An exposed phenylalanine sits on a helix of our target, a DUF4288 domain-containing protein from Actinomycetes, beside a strand whose edge is open to backbone pairing. The starting design, a 78-residue minibinder, lies across both. Every structure and binding effect described here is computed, and none has been measured.

Target sequence: MTGPSPSARRSRGAGGRRARRSVRRHPPDADAWFGVRCVFRHGESRYEERVVIVRADDFALAIARAEDEAARYAVDVDAEYLGLAQAFALVDDPGDGAEVFSLMRDSDLPPDEYLDAFFDTGDERQGGVGAASGRPEPPR

Starting binder: GELLAEAIGTADERNRFVVDLGDPGEYPFDDLVVVPTVNGVEEQAIYTRNTRKNTLTVEFQLPVDPDDEVTVSIYERQ

Modelled complex:
């Protein structure tokens, strides 16, 4: 366990540049789990965000696998896949208590205003989400 | 794999960096390995492909300052 982290100095001008130390020559070889959100249109005015999990070597292959599944799903439910896929690596393997998504944002907003700005914008028709405890809400 | 392209710039106010992938047929998306860095340090991100615009949006999972240098390097998959 490390001690308290020191505050970073705020001088960034001429000192913000740093040398590249290494370039990775090849990606990891192990399969990983990815969540992939795909977006669909049902009829004229209903949109669906759908997250699936897939195994793949990296996010590009995860998107390819998820889009293949999205095409099959769209036919099954008579929807249009809109060609937008968003991938994020899972930290844990799927299971009880697994972390599937984490995103940090800096904001000067107080908590209630932050939640309104990012989780209840009034542009979507979601009901209240009691589990939005500072984590981004995944799609239904 | 071989370095195919490199985009350099800054993240927007939403912590995102958009890369235009050009002609969809030039590099099949699943042949690409994409490495984002902030000030030379590889960072974790959320990746959004938009096939309608042929763009890749990289949204960093930790905040990025407006002055930080973002680099997205694209390699050929082996």
């Amino acid at each position: 366990m490390t001690g308290p982290s020191p505050s970073a100095r705020r001088s960034r001008g001429a000192g913000g540049r740093r040398a590249r130390r290494s370039v990775r020559r090849h990606p990891p070889d192990a399969d990983a789990w990815f969540g992939v959100r795909c977006v669909f249109r049902h009829g004229e005015s209903r949109y669906e965000e759908r997250v699936v999990i897939v195994r793949a070597d990296d996010f590009a292959l995860a998107i390819a696998r998820a889009e293949d599944e999205a095409a099959r799903y769209a036919v099954d439910v008579d929807a249009e896949y809109l060609g937008l896929a968003q991938a994020f690596a899972l930290v844990d393997d799927p299971g009880d208590g697994a972390e599937v998504f984490s995103l940090m944002r800096d904001s000067d907003l107080p908590p209630d205003e932050y939640l309104d700005a990012f989780f209840d914008t009034g542009d979507e028709r979601q009901g209240g989400v009691g589990a939005a405890s500072g984590r981004p809400e995944p799609p239904r | 794999g071989e370095l195919l392209a490199e985009a350099i710039g800054t993240a927007d106010e939403r912590n995102r960096f958009v890369v235009d992938l050009g002609d969809p047929g030039e590099y099949p998306f699943d042949d690409l390995v994409v490495v984002p860095t902030v000030n030379g340090v590889e960072e974790q991100a959320i990746y959004t492909r938009n096939t309608r615009k042929n763009t890749l949006t990289v949204e960093f999972q930790l905040p990025v300052d407006p002055d930080d240098e973002v680099t997205v390097s694209i390699y050929e998959r082996q």

The binder's fourth strand pairs with that edge, Tyr47 with target Ala87 and Arg49 with target Ala85. Binder Phe29, Val34, Tyr47 and Leu56 gather around the phenylalanine, target Phe59, while binder residues 61 to 63 follow the target loop around Met104. This is the initial working design, on which changes are made and judged.

The first round changes Phe29 to Ile, Gly40 to Ile and Gln61 to Gly, and is predicted to be harmless, though no improvement. Ile29 leaves target Phe59 but covers Ala60, Ile63 and Ala64 on the same helix, so an aliphatic group seems acceptable there. Gly61 loses the hydrogen bonds to target Ser102 and Met104, and position 40 has no lasting contact either way. The working design stays.

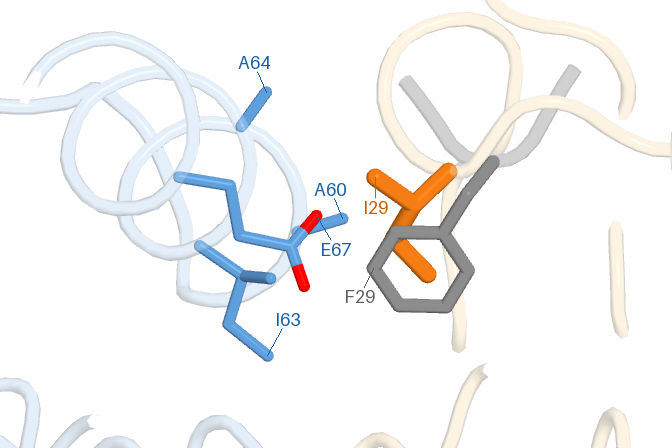
Phe29 to Ile, with the old binder laid onto the new pose, the old side chain gray, the new one orange, and target Ala60, Ile63, Ala64 and Glu67 blue. Throughout, dashed lines are the polar contacts of just the one model drawn; a bond that most other predictions lack is treated as absent in the text.

Next come Pro24 to Val, Val35 to Ile and Leu62 to Asp, together predicted to be helpful. Leu62 rested against target Met104, which the aspartate only grazes, and neither Val24 nor Ile35 engages the target. The binder shifts, bringing its Asp30 onto target Ala64 while its Phe29 and Pro63 lose some packing. These contacts don't explain the gain, but all three changes are carried forward.

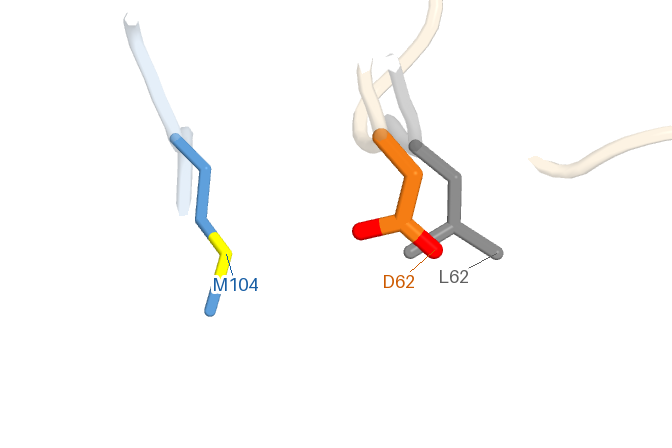
Leu62 to Asp beside target Met104, with the old binder overlaid on the new pose.

Leu32 to Phe with Thr48 to Trp is predicted to be harmful and is dropped. Thr48 lies against target Leu84 and Gln86 and hydrogen bonds to the latter; tryptophan keeps the packing without the bond. Binder Arg16 also ends up near target Arg105, a like charge. A small polar residue may suit the paired strand better, although Phe32, still only brushing target Ala60, could contribute to the loss.

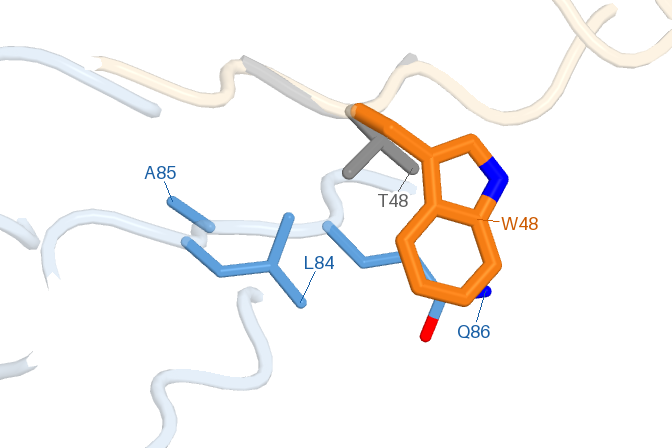
Thr48 to Trp against target Leu84, Ala85 and Gln86, with the binders overlaid.

Changing Glu26 to Ala, Tyr27 to Glu and Phe29 to Leu is also predicted to be harmful. Leucine covers target Ala60 and Ile63 as the ring did, and the other two positions stay clear of the target. In the shifted pose, binder Arg49 loses its salt bridge to target Glu67. The altered loop may seat the binder less well, and the working design keeps the old one.

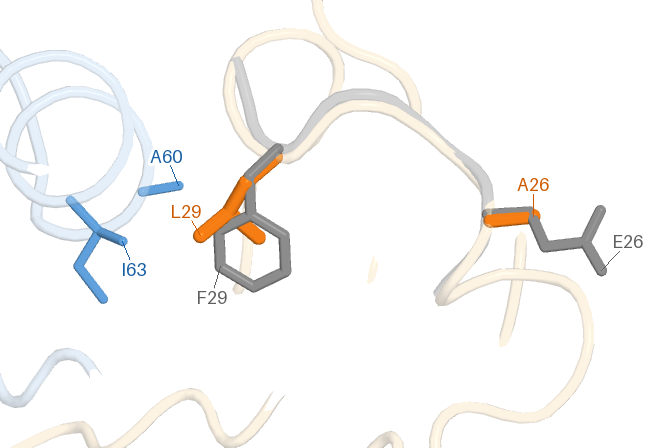
Phe29 to Leu and Glu26 to Ala in overlay, with target Ala60 and Ile63.

Ala5 to Leu and Thr51 to Arg follow, and the pair is predicted to be helpful. Arg51 preserves the backbone pairing and packing with target Gly83, gives up threonine's extra hydrogen bond there, and takes over the salt bridge to target Glu67 from binder Arg49. Since Leu5 has no lasting target contact, the long cation's reach to that carboxylate is the likelier explanation. Both changes join the working design.

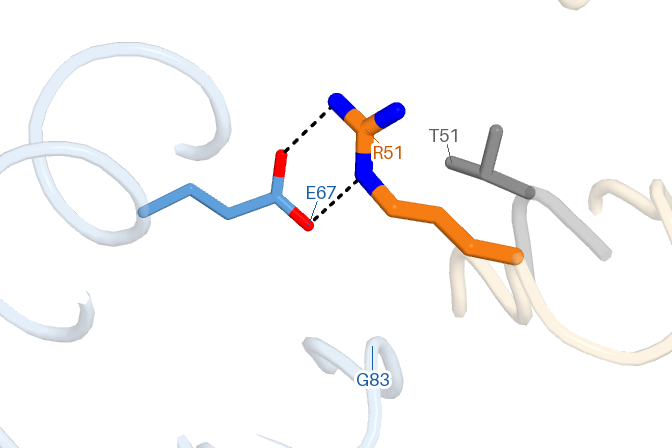
Thr51 to Arg with target Glu67 and Gly83.

The round of Val34 to Phe, Arg51 to Leu and Glu59 to Ala is predicted to be harmless. Leu51 holds on to target Gly83 but cannot pair with Glu67, and binder Arg49 resumes that salt bridge, which may compensate. Phe34 spans target Phe59 and Ala60, while binder Leu56 leaves Phe59. Ala59 gives up only a glancing contact with target Leu103. Nothing is carried forward.

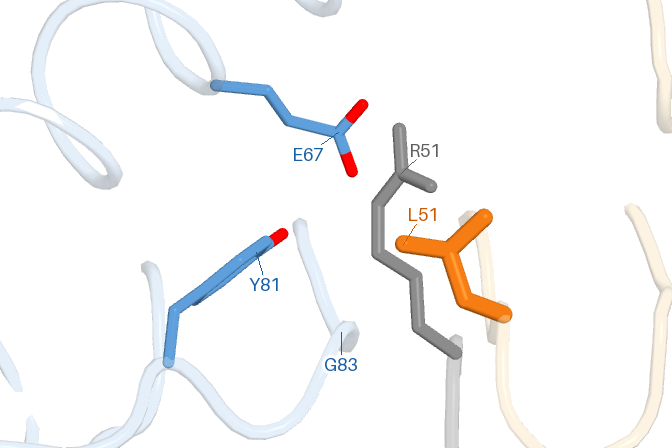
Arg51 to Leu among target Glu67, Tyr81 and Gly83.

Phe29 to Lys, Asn50 to Ser and Leu56 to Val are predicted to be severely harmful as a set. Lys29 abandons target Ala60 and Ile63 for Ala64 and a salt bridge with Asp68. Ser50 loses target Leu84, and both Val56 and binder Val34 come away from target Phe59. The new ion pair probably cannot repay so much lost nonpolar packing, particularly as binder Arg52 also parts from target Glu80. The set is discarded.

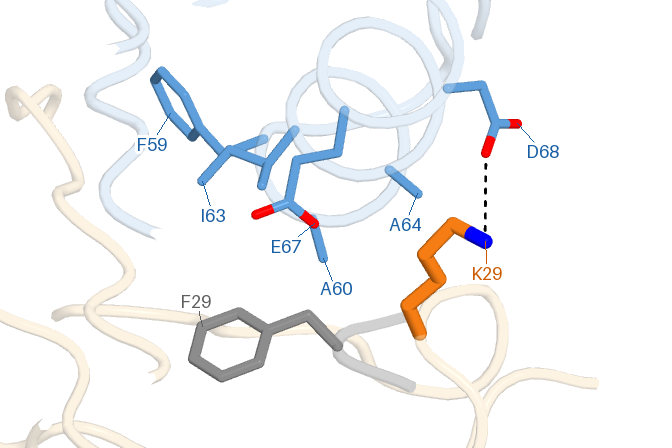
Phe29 to Lys along the target helix bearing Phe59, Ala60, Ile63, Ala64 and Asp68.

With Arg14 to Asp, Val34 to Ile and Tyr47 to Ile, the predicted effect is helpful. Ile47 keeps both the packing against target Phe59 and the backbone bond to Ala87, and its branched side chain is well suited to a strand. Position 34 moves from target Phe59 to Ala60, while Asp14 stays out of contact. Binder Arg49 regains target Glu67, and binder Pro63 settles onto target Met104 and Arg105. A better overall fit seems plausible, though no single change can take the credit. All three are kept.

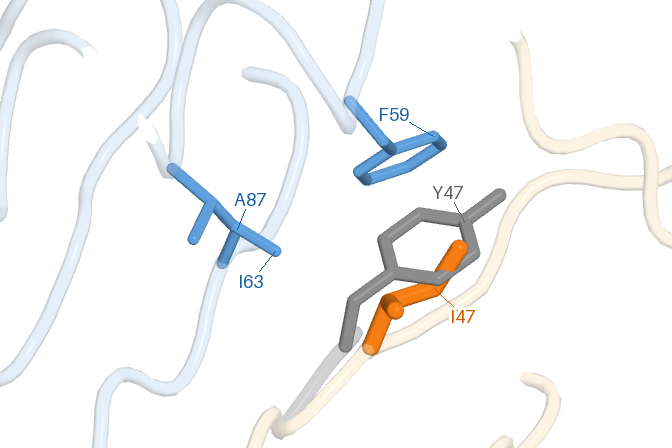
Tyr47 to Ile in overlay, with target Phe59, Ile63 and Ala87.

Asp30 to Pro with Asp62 to Lys is predicted to be harmless. In the working design, Asp62 now hydrogen bonds with target Arg20 and Arg21; lysine leaves them and lies against target Met104. Pro30 turns a light touch on target Ala64 into proper packing. The polar losses and nonpolar gains may roughly cancel, and both aspartates stay.

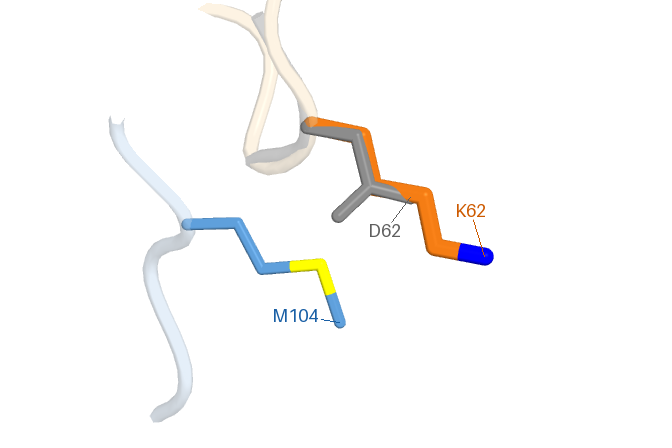
Asp62 to Lys beside target Met104, with the binders overlaid.

The combination of Val18 to Leu, Asp30 to Leu and Ile34 to Tyr is predicted to be very harmful. Leu30 gains packing with target Leu61 and Ala64, Tyr34 still meets Ala60, and Leu18 hardly reaches the target. However, binder Phe29 loses target Ala60 and binder Arg49 loses target Glu67. Extra bulk may crowd this patch or disturb the binder's fold, but phenylalanine was tolerated at position 34, so a ring there is not explanation enough. None is kept.

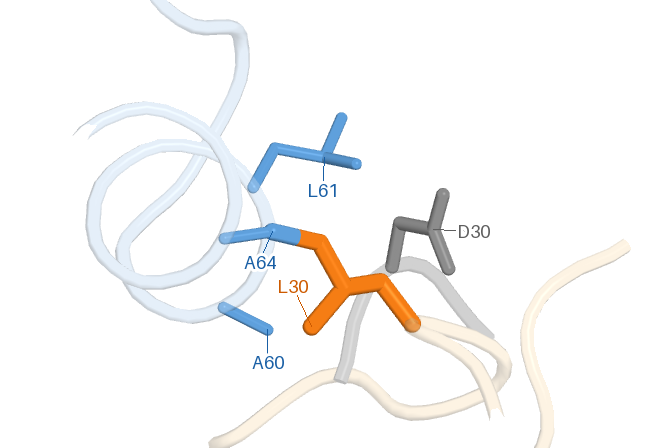
Asp30 to Leu against target Ala60, Leu61 and Ala64.

Phe29 to Asp, Leu32 to Asp and Gln44 to Phe together are predicted to be strongly harmful, and are rejected. Asp29 loses target Ile63 and only skims Ala60, while Asp32 puts another carboxylate near target Ala60 and Asp58. Acids are probably poor partners for a nonpolar patch with acidic borders. Phe44 exchanges target Val23 for Ala89, with an effect that cannot be separated out.

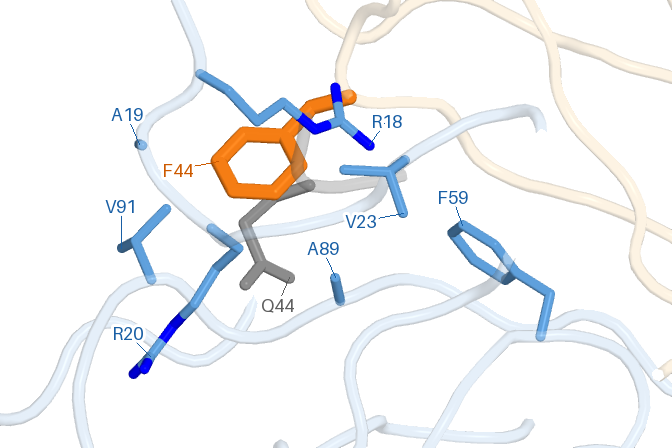
Gln44 to Phe amid target residues including Arg20, Val23, Phe59 and Ala89.

For Phe17 to Ile, Arg49 to Leu and Val64 to Asp, the predicted effect is harmless. Leu49 retains the backbone bond to target Ala85 but loses Ile63 and Glu67, perhaps affordably because binder Arg51 still serves that glutamate. Asp64 finds a salt bridge with target Arg17, Ile17 is out of contact, and binder Gln61 loses its hydrogen bonds to the target loop. The working design is unchanged.

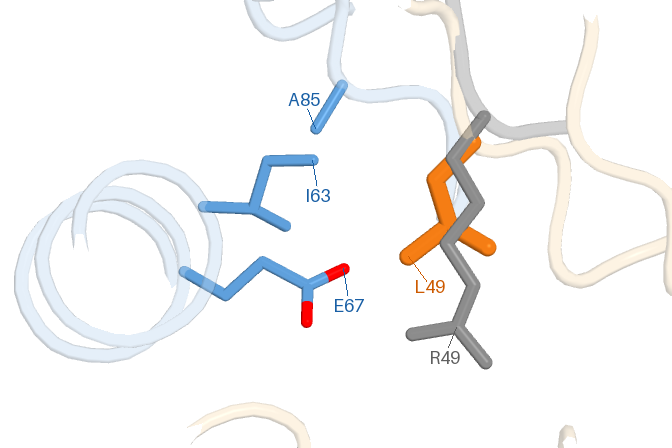
Arg49 to Leu with target Ile63, Glu67 and Ala85.

Thr10 to Glu and Asp30 to Ser are likewise predicted to be harmless. Glu10 just reaches target Arg10 without a lasting salt bridge, and Ser30 skirts target Leu61 and Ala64 much as aspartate did. Both look peripheral, and neither is adopted.

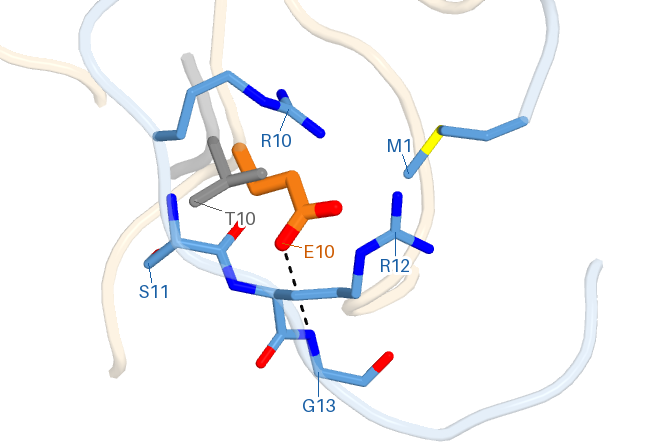
Thr10 to Glu near target Arg10, Ser11 and Arg12.

Then come Phe29 to Trp, Arg49 to Ile and Asp67 to Glu, a set predicted to be harmless. Trp29 covers target Ala60 and Ile63 and extends to Ala64, consistent with a patch that accepts several hydrophobic shapes. Ile49 keeps target Ile63 and the Ala85 backbone bond, again leaving target Glu67 to binder Arg51. The binder's own position 67 has no lasting contact. The working design stands.

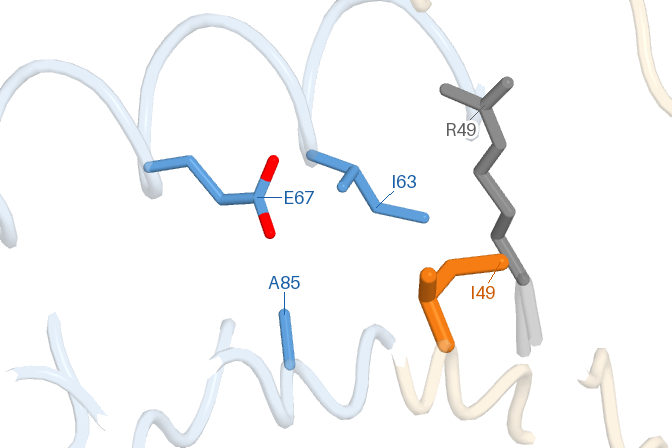
Arg49 to Ile with target Ile63, Glu67 and Ala85.

Changing Phe29 to Asp, Ala45 to Glu and Asn50 to Ser is predicted to be harmful. Asp29 surrenders the helix packing and sits near the like charge of target Glu67. The binder's Arg49 and Arg52 also lose their salt bridges to target Glu67 and Glu80. Positions 45 and 50 make only faint contacts before and after, so suspicion falls mainly on Asp29. These changes are left behind.

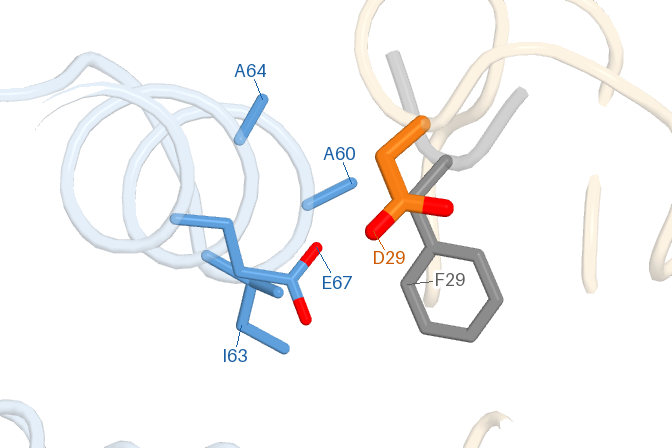
Phe29 to Asp facing target Ala60, Ile63, Ala64 and Glu67.

Asp30 to Ser returns alongside Arg52 to Glu, and the pair is predicted to be harmless. The charge reversal removes a salt bridge to target Glu80 and a hydrogen bond to the backbone of target Leu82, while Ser30 remains marginal. Those bonds may be worth little, as is common where water competes for polar groups. The working design retains Asp30 and Arg52.

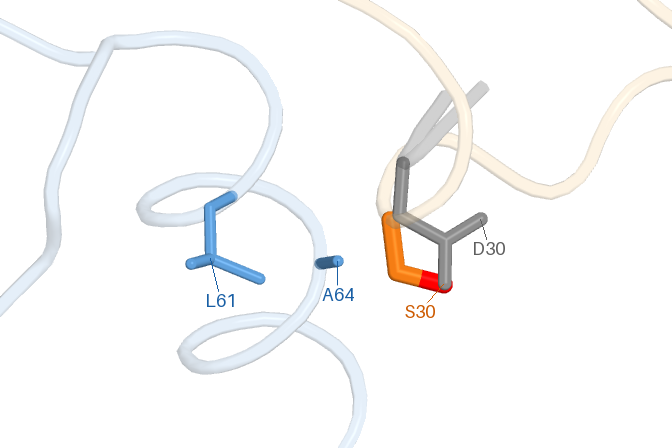
Asp30 to Ser beside target Leu61 and Ala64.

Gly9 to Trp with Ala45 to Glu is predicted to be harmless too, and is not taken up. Trp9 finds no target partner. Glu45 leans on target Phe59, presumably through its methylenes, and binder Thr48 loses its hydrogen bond to target Gln86. This tolerance strengthens the case against Asp29, and suggests that the missing hydrogen bond alone does not account for the Trp48 round.

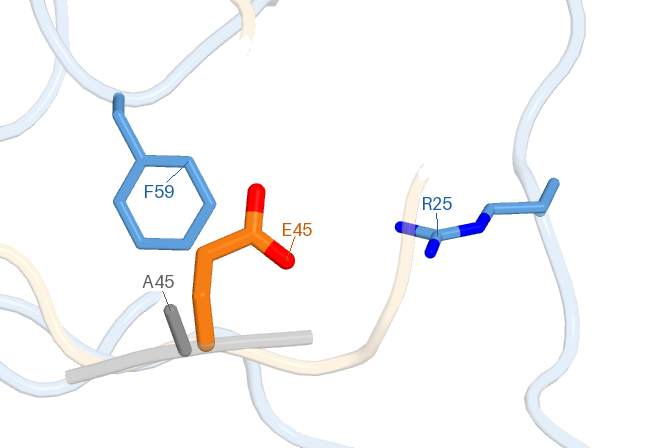
Ala45 to Glu with target Arg25 and Phe59.

Glu42 to Ala, Arg51 to Lys and Phe60 to Leu are predicted to be harmful in combination. Lys51 reproduces arginine's contacts with target Glu67 and Gly83, whereas Ala42 loses a salt bridge to target Arg25. Position 60 only grazes the target, though shrinking it could loosen the binder itself. The lost bridge is the visible cost, but the cause is not isolated. All three are set aside.

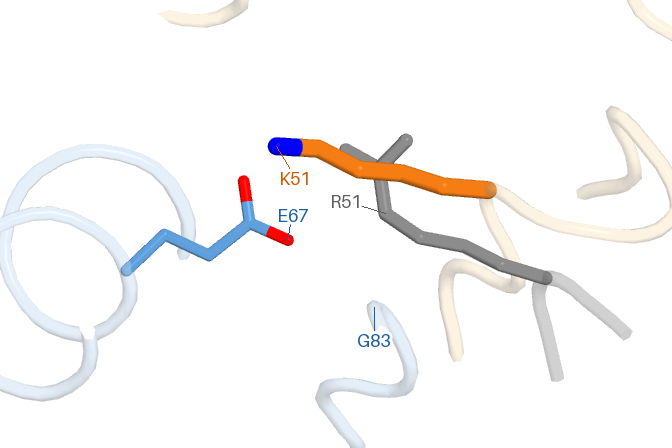
Arg51 to Lys with target Glu67 and Gly83.

A round of Phe29 to Gln, Asp62 to Asn and Arg77 to Lys is predicted to be harmful and is not kept. Gln29 lies on target Ile63 and Ala64 but leaves Ala60, and Asn62 loses the hydrogen bonds to target Arg20 and Arg21. Lys77 pairs with target Asp57 and Asp58 while giving up Leu61. Poorer hydrophobic cover of the helix is a reasonable reading, though the loop changes may add to it.

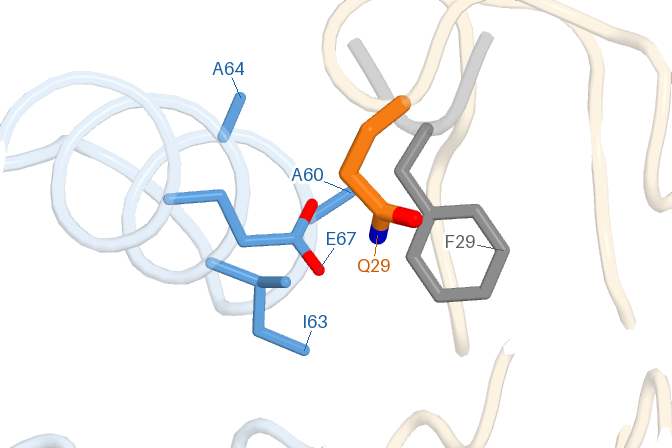
Phe29 to Gln facing target Ala60, Ile63, Ala64 and Glu67.

The best design overall is the one from the eighth round, carrying Ala5 to Leu, Arg14 to Asp, Pro24 to Val, Val34 to Ile, Val35 to Ile, Tyr47 to Ile, Thr51 to Arg and Leu62 to Asp. It is predicted to be far better than the start, and its interface is modelled with confidence.

Final binder: GELLLEAIGTADEDNRFVVDLGDVGEYPFDDLVIIPTVNGVEEQAIITRNRRKNTLTVEFQDPVDPDDEVTVSIYERQ

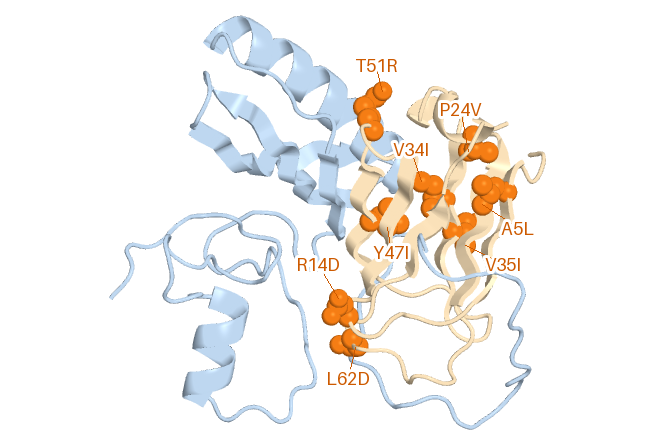
The whole final complex, with the target pale blue, the binder pale orange and side chains that differ from the start as orange spheres.

The predictions favor a binder that pairs its backbone with target Ala87, Ala85 and Gly83, through positions 47, 49 and 51, while covering the adjoining helix with nonpolar side chains. Binder position 29 wants a substantial hydrophobe over target Ala60 and Ile63: phenylalanine serves, isoleucine and tryptophan appear in harmless rounds, and leucine keeps those contacts within a harmful one. Isoleucines at binder positions 34 and 47 suit target Ala60 and Phe59, and a compact threonine at 48 suits target Leu84 and Gln86.

Around that core, the models favor an arginine within reach of target Glu67, from binder position 51 or 49. Acids at binder positions 42 and 62 fit the target's arginine-rich loop, although the evidence is weaker and lysine is tolerated at 62. The polar contacts of binder Arg52 and Gln61 look dispensable. The clearest thing to avoid is a charged or polar residue at binder position 29, since every round containing one is predicted to be harmful. Tryptophan at 48 and added bulk at 30 and 34 together also deserve caution, though each comes with other changes and a shift in pose.